# Nanobody designs against 2-oxoglutarate ferredoxin oxidoreductase subunit delta

Target sequence: MKFTVHVLADRCKECGICVSVCPKGVLSMSDNMNRYGYRCPIVVKPSECIGCKNCEYHCPDFAIFVQKVD

Starting nanobody, numbered sequentially along the chain: DVQLVESGGGLVQPGGSLRLSCAASGFSSSHSLLGWFRQAPGKEREFIGAILLSNGKLFYAVSVKGRFTISRDNSKNTLYLQMNSLRPEDTAVYYCAAMVLDRYRGPERERYWGQGTLVTVSS

Structure prediction before any mutation:
């Protein structure tokens, strides 16, 4: 069973919560900025995602979500 | 049930300081973040900062980093927001919030809000 993490960059305001709450180190803060000047997370270990949705649920700006892949 | 009650709002001059309190009760081990949001008239609610209850880690919005400090008194179940170097643009209703992960009931996202406390920064 596989999962894909999607980042909606233009909603992200660089709080860093999603990186901290991921139990598998799937995410890291990027040096690339969105058009509002915020650093966004990127997926660095996509195969390690277990689908827990901690990142999705804790994002205060609703900028990240998890999709189950068939 | 989760109950969140904010206090400490009021009128303060620019450059001043104010400490907000949130009396928080009804939490279970499933609650993950306890924090602060604010909403100015005509604007969307803005994240200010939070504490992750599992490990005590603090998070702040870029807009307030260095000026606002979150702390918690576990013996009183109280969350504090210390606001320093206040500016007129900090005028807003400040809300205490709990962001809950409830995997037992499915993927429902539950955010609990207090009634808010008004902070006005003006001469």
């Amino acid at each position: 069973m596989k999962f894909t993490v999607h980042v909606l960059a233009d909603r992200c305001k660089e709080c860093g919560i999603c990186v901290s709450v991921c139990p598998k180190g799937v995410l890291s803060m990027s040096d690339n900025m969105n058009r509002y000047g915020y650093r966004c997370p990127i997926v660095v270990k996509p195969s390690e995602c277990i689908g827990c949705k901690n990142c999705e649920y804790h994002c205060p700006d609703f900028a990240i979500f998890v999709q189950k892949v068939d | 049930d989760v109950q969140l009650v904010e206090s400490g709002g009021g009128l303060v001059q620019p450059g001043g300081s104010l400490r907000l309190s949130c009396a928080a009760s009804g939490f279970s081990s499933s609650h993950s973040l306890l924090g602060w949001f604010r909403q100015a008239p005509g604007k969307e609610r803005e994240f200010i900062g939070a504490i992750l209850l599992s490990n005590g880690k603090l998070f702040y919005a870029v807009s307030v980093k260095g000026r606002f400090t979150i702390s918690r008194d576990n013996s009183k179940n109280t969350l504090y927001l210390q606001m320093n170097s206040l500016r007129p643009e900090d005028t807003a209703v400040y809300y205490c919030a709990a962001m809950v992960l409830d995997r037992y009931r499915g993927p429902e996202r539950e955010r609990y809000w207090g009634q808010g406390t008004l902070v006005t920064v003006s001469s």

All structures and changes in binding described here were computed, not measured.

## Leu33Thr and Arg111Leu

Predicted binding was weaker with Leu33Thr and Arg111Leu than in the starting design. In the binder, Leu33 of CDR1 had rested on target Ile17 and His58, while Arg111 of CDR3 had hydrogen-bonded to the target backbone at Cys59 and Pro60 and touched Phe62. Leucine's side chain cannot form such bonds, but the variant had no reliable pose to show which change mattered.

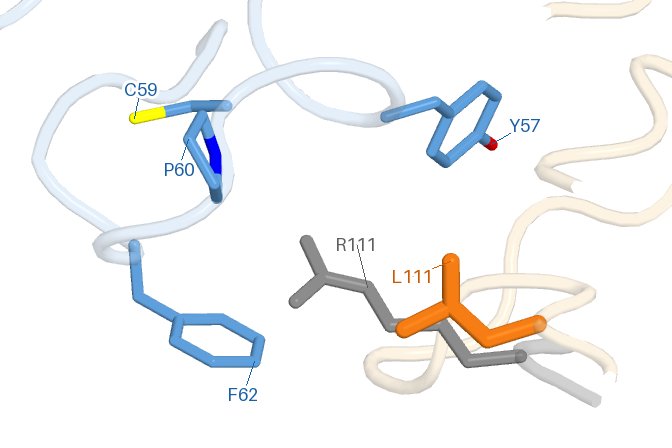
Arg111Leu, with the old side chain gray, the new one orange, and target Tyr57, Cys59, Pro60 and Phe62 blue. These views use one predicted model apiece and draw its polar contacts as dashes; the text goes by what most predictions agree on, which may be fewer bonds.

## Arg109Tyr and Arg111Leu

The calculation disfavored Arg109Tyr with Arg111Leu. Binder Arg109 had hydrogen-bonded to the backbone of target Glu56 and lain against Tyr57 and Phe62. The new pose was uncertain, but removing both arginines plausibly deprived the target's exposed backbone of hydrogen-bond donors.

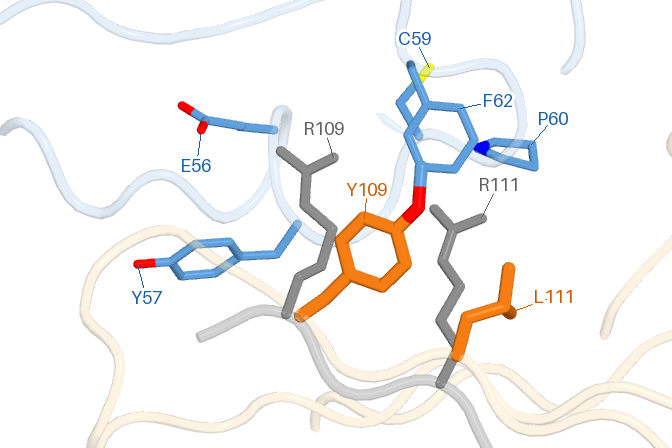
Arg109Tyr and Arg111Leu beside target Glu56, Tyr57, Cys59, Pro60 and Phe62.

## Phe59Val and Leu101Asp

Computed binding went down with Phe59Val and Leu101Asp. The binder's Phe59, in CDR2, had covered target Gly16, Ile17 and Ser20, and its Leu101, in CDR3, had met target Tyr57. Shrinking one and charging the other probably sacrificed nonpolar contact, though the variant could not be placed reliably.

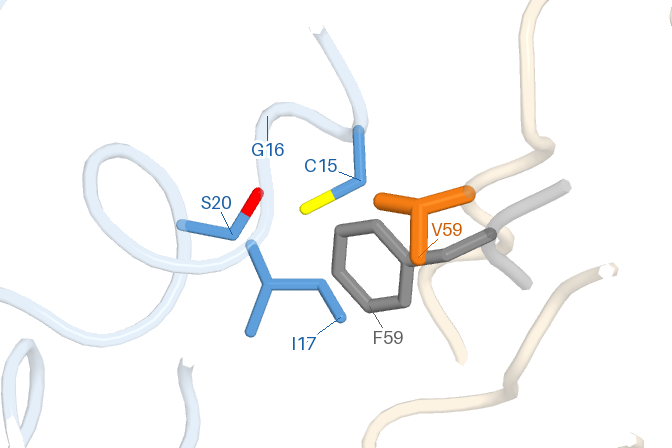
Phe59Val beside target Cys15, Gly16, Ile17 and Ser20.

## Met99Phe

Met99Phe brought a predicted gain and replaced the starting design as the running best. The CDR3 methionine had only grazed target His58, whereas phenylalanine sat against both His58 and Pro60. A broad, rigid ring seemed to fit these two cyclic side chains better than a flexible chain.

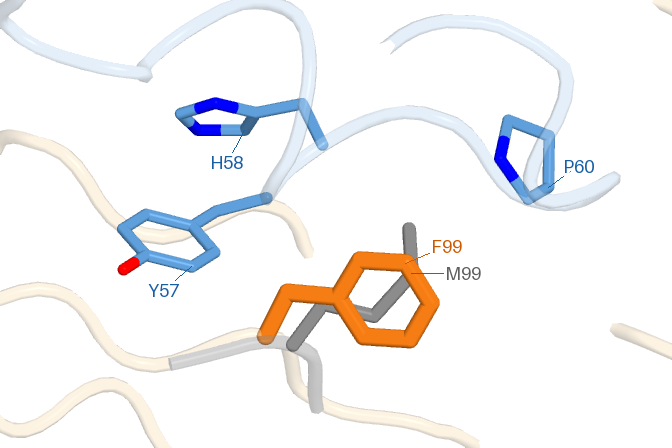
Met99Phe beside target Tyr57, His58 and Pro60.

## Leu101Pro

Leu101Pro caused a large predicted loss. In the running best, the leucine leaned on target His58, but proline kept no steady contact. With the surrounding loop sequence unchanged, its short ring and restricted backbone may have held it out of reach.

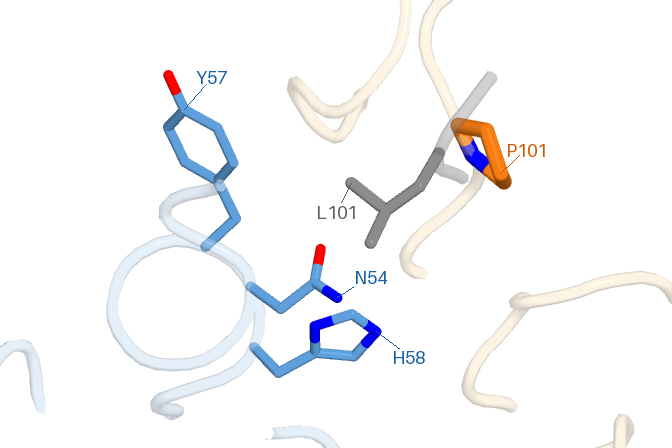
Leu101Pro near target Asn54, Tyr57 and His58.

## Phe59Gln and Arg103Tyr

Together, Phe59Gln and Arg103Tyr made predicted binding much weaker. No dependable pose emerged. Binder Arg103, in CDR3, had lacked a stable contact, so the likelier cause was trading the ring over target Gly16, Ile17 and Ser20 for a polar amide, although that change was not isolated.

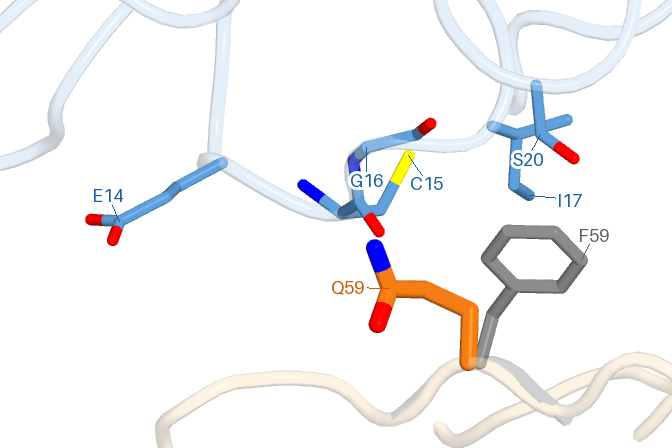
Phe59Gln laid onto the earlier design's pose, near target Gly16, Ile17 and Ser20.

## Leu33Trp, Phe99Tyr and Arg103Tyr

The combination of Leu33Trp, Phe99Tyr and Arg103Tyr was strongly disfavored by the calculation. Binder Trp33 and Tyr99 gained hydrogen bonds to the target backbone at His58 and Tyr57, respectively, while binder Tyr103 found no partner. Target Pro60 now met Trp33 instead of residue 99, and target Ile17 lost its contacts with binder positions 33 and 47. Uncovering that hydrophobic side chain may have outweighed the new bonds.

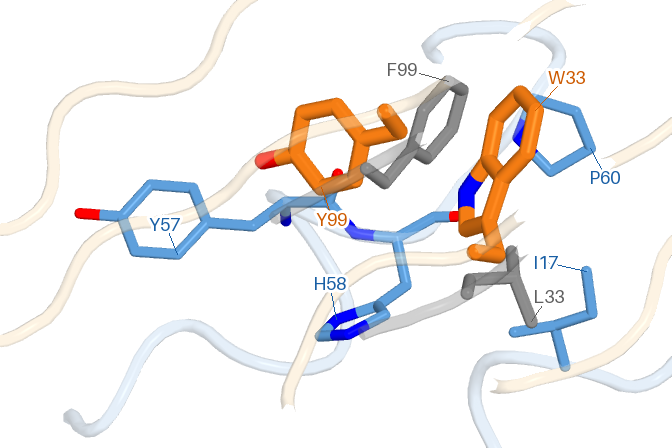
Phe99Tyr and Leu33Trp among target Ile17, Tyr57, His58 and Pro60.

## Val100Gly, Leu101Pro and Pro107Gly

Computed binding went up with Val100Gly, Leu101Pro and Pro107Gly, and all three CDR3 changes joined the running best. Pro101 now lay on target Tyr57, Gly100 brushed Tyr57 and His58, and position 107 lost its faint touch on Tyr57. Binder Ser32 and Arg111 gained hydrogen bonds to target His58 and Pro60, respectively, while some other contacts with His58 and Val21 lapsed. Since Leu101Pro alone had been costly, the glycines probably let the loop accommodate it.

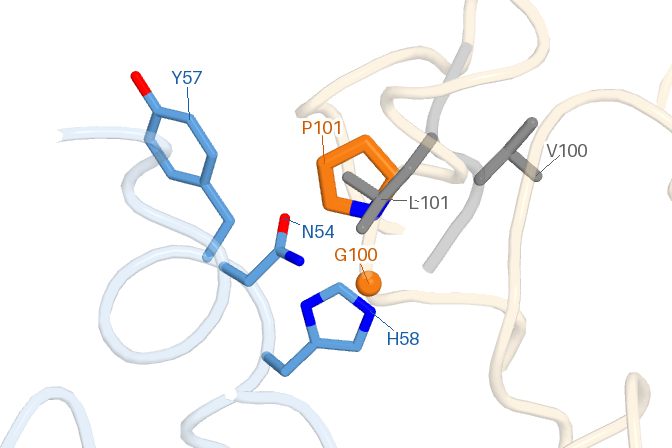
Leu101Pro and Val100Gly near target Asn54, Tyr57 and His58.

## Lys57Val

Lys57Val left predicted binding about the same and was not kept. This CDR2 lysine had only skimmed target Ser20, and valine made no lasting contact, so there was apparently little to lose.

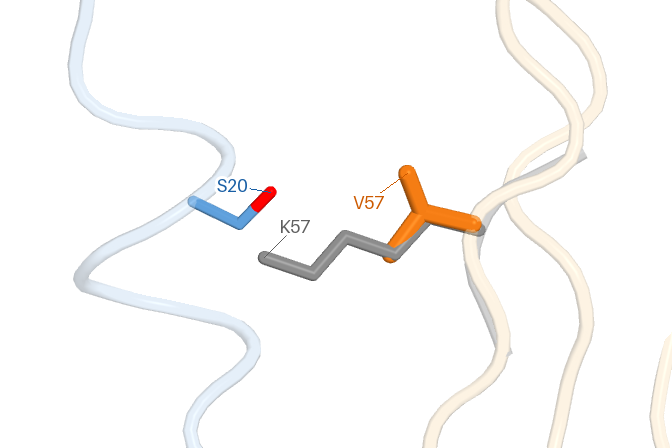
Lys57Val near target Ser20.

## Ser32Arg and Phe59Tyr

A large predicted loss followed Ser32Arg and Phe59Tyr. In CDR1, arginine gave up serine's hydrogen bond to target His58. Tyrosine stayed on target Ile17 and hydrogen-bonded to Ser20, but left Gly16. New contacts elsewhere, including a salt bridge from binder Arg109 to target Glu56, did not compensate. The contacts did not readily explain so large a drop.

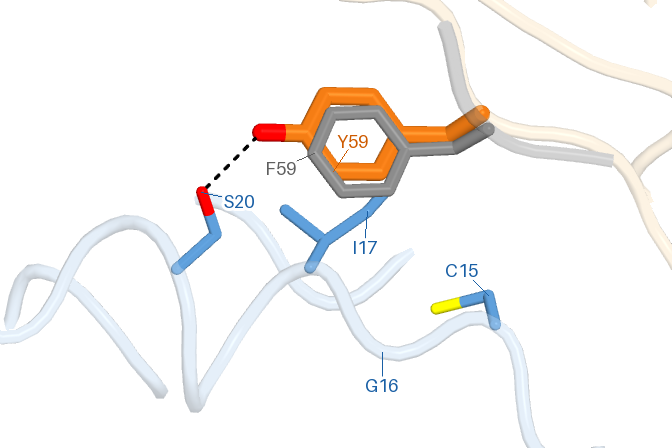
Phe59Tyr beside target Cys15, Gly16, Ile17 and Ser20.

## Arg103Pro and Glu110Gly

Predicted binding was stronger with Arg103Pro and Glu110Gly, and both were carried forward. Arg103 had grazed target Asn54, and neither new residue held a contact, suggesting an effect on CDR3's shape. Binder Pro101 reached target His58, whose hydrogen bond passed from binder Ser32 to the His31 backbone. Binder Arg109 also took over from Arg111 in bonding to the backbone of target Cys59.

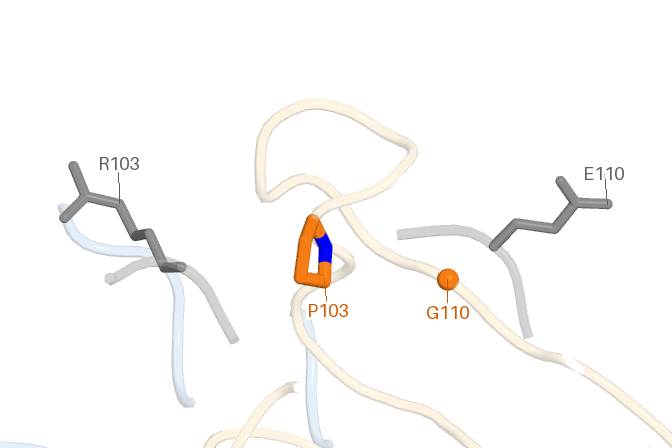
Arg103Pro and Glu110Gly, with the old binder laid onto the new pose and no target residue close enough to draw.

## Gly107Asn and Glu108Val

With Gly107Asn and Glu108Val, computed binding was essentially unchanged, and the running best stood. Both CDR3 positions exchanged their contact with target Tyr57, faint for Gly107, for hydrogen bonds to it through their own backbones. The trade appeared to be even.

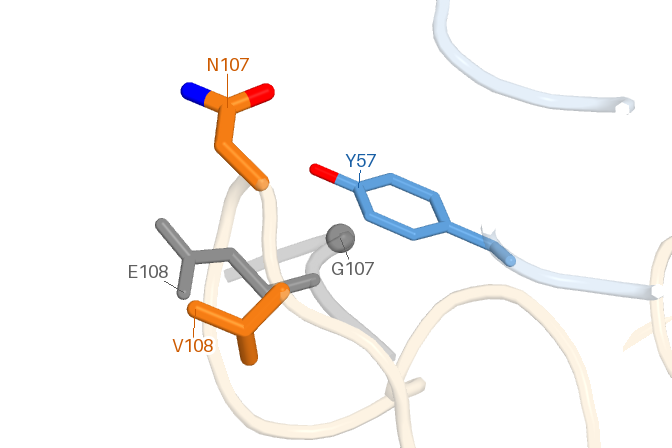
Glu108Val and Gly107Asn beside target Tyr57.

## Gly107Tyr and Glu108Thr

Gly107Tyr and Glu108Thr sent computed binding sharply down. Both new residues lay against target Tyr57, but binder Arg109 lost its hydrogen bonds to the target backbone at Glu56 and Cys59. Fitting this pair around Tyr57 may have displaced the neighboring arginine.

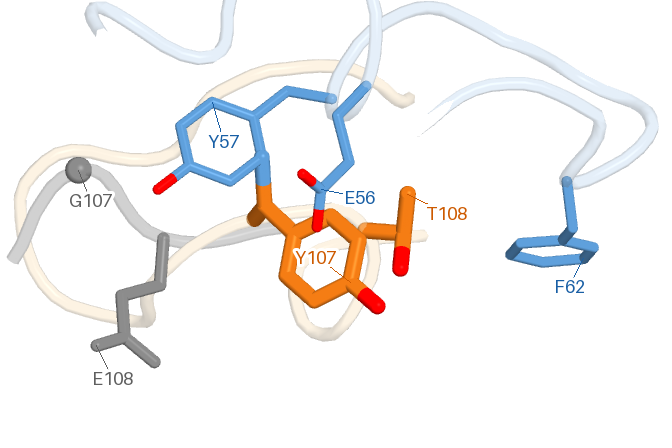
Glu108Thr and Gly107Tyr near target Glu56, Tyr57 and Phe62, with the old binder laid onto the new pose.

## Gly100Ile

The calculation strongly disfavored Gly100Ile. Glycine's light touch on target Tyr57 and His58 disappeared, and binder Arg109 let go of target Glu56, Cys59 and Phe62. Isoleucine branches near the backbone, as Val100 did in the design with Leu101Pro alone, so both results suggested that such a residue fits poorly before Pro101.

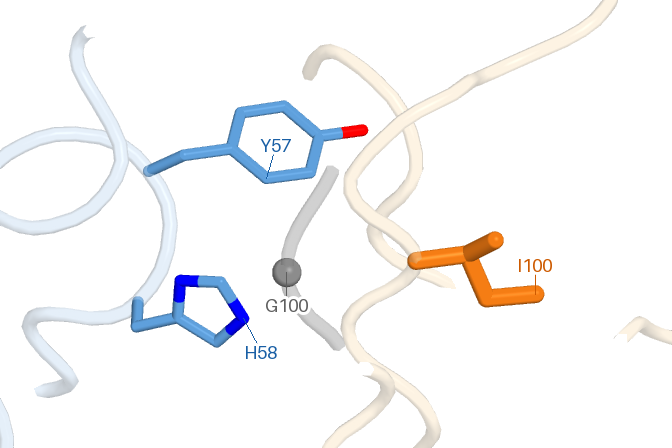
Gly100Ile near target Tyr57 and His58.

## Phe59Leu, Glu108Val and Arg111Phe

Predicted binding was far weaker after Phe59Leu, Glu108Val and Arg111Phe. On the target, Leu59 retained only Ile17, Val108 left Tyr57, and Phe111 met His58 in place of Pro60 and Phe62. The whole pose shifted, perhaps because two separate anchors were altered at once.

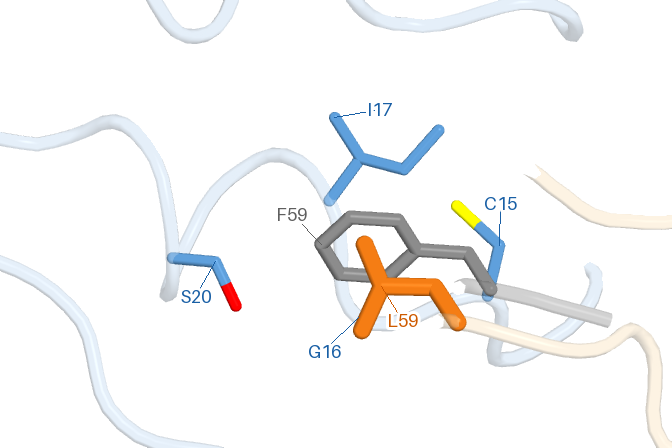
Phe59Leu beside target Cys15, Gly16, Ile17 and Ser20.

## Leu33Asp and Gly107Leu

Pairing Leu33Asp with Gly107Leu produced a large predicted loss. Aspartate put a charge where leucine had covered target Ile17 and His58, and Leu107 added bulk near target Tyr57. Burying a charge is usually costly, but without a trustworthy pose either change could have been responsible.

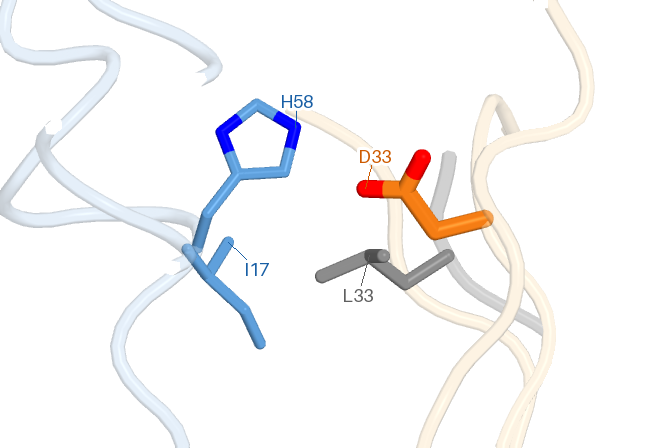
Leu33Asp laid onto the earlier design's pose, beside target Ile17 and His58.

## Arg109His

Computed binding fell with Arg109His. Histidine stayed against target Tyr57 but lost Phe62 and the backbone hydrogen bonds at Glu56 and Cys59. Spanning that stretch probably depended on arginine's length and the multiple donors of its guanidinium group.

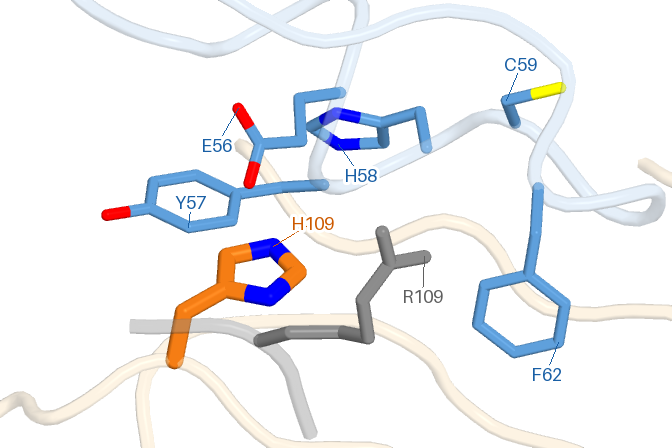
Arg109His among target Glu56, Tyr57, His58, Cys59 and Phe62.

## Leu52Asn and Gly107Leu

Leu52Asn with Gly107Leu was heavily disfavored by the calculation. Position 52 in CDR2 still grazed target Val21 but no longer His58, and Leu107 made no steady contact. Binder Phe99 came off target Pro60, and binder Arg109 lost its bond to target Cys59, so the harm may have been largely indirect.

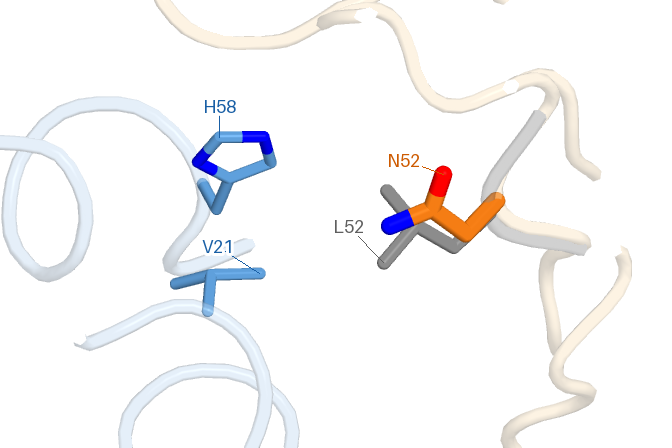
Leu52Asn near target Val21 and His58.

## Met99Phe, Val100Gly, Leu101Pro, Arg103Pro, Pro107Gly and Glu110Gly together

The best design overall carried these six changes, all in CDR3. Its predicted binding was much stronger than the starting design's, and its interface was modelled with confidence.

Final sequence: DVQLVESGGGLVQPGGSLRLSCAASGFSSSHSLLGWFRQAPGKEREFIGAILLSNGKLFYAVSVKGRFTISRDNSKNTLYLQMNSLRPEDTAVYYCAAFGPDPYRGGERGRYWGQGTLVTVSS

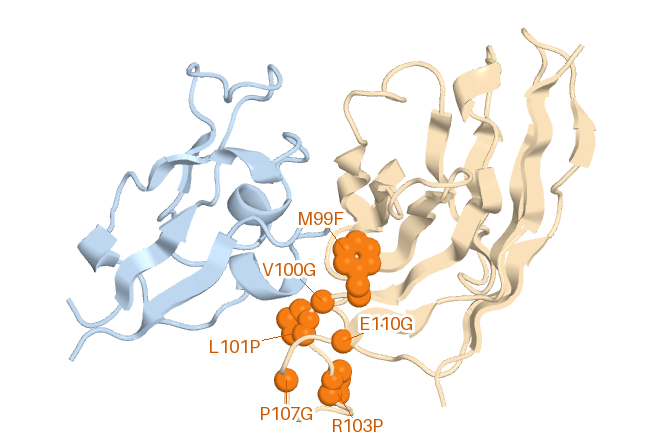
The final complex, with the target pale blue, the binder pale orange and the side chains that differ from the start as orange spheres.

The predictions favored nonpolar cover for target Ile17 and Pro60, supplied by binder Leu33, Phe59 and Phe99 together with framework Phe37 and Phe47. Of these, only Phe99 was supported by an isolated change, and the framework was never varied. Along the target backbone at Glu56, Cys59 and Pro60, they favored long hydrogen-bond donors, binder Arg109 and Arg111, which also lay against target Phe62. At target Tyr57 and His58, they favored binder Pro101 preceded by Gly100, in a loop probably also shaped by Pro103, Gly107 and Gly110.

The calculation disfavored a branched residue before Pro101 and every design that replaced binder Leu33, Phe59, Arg109 or Arg111, or put tyrosine or leucine at 107, though most of those designs carried other changes too. Added contacts brought no predicted gain when target Ile17 lost its cover or binder Arg109 lost its hold on the backbone.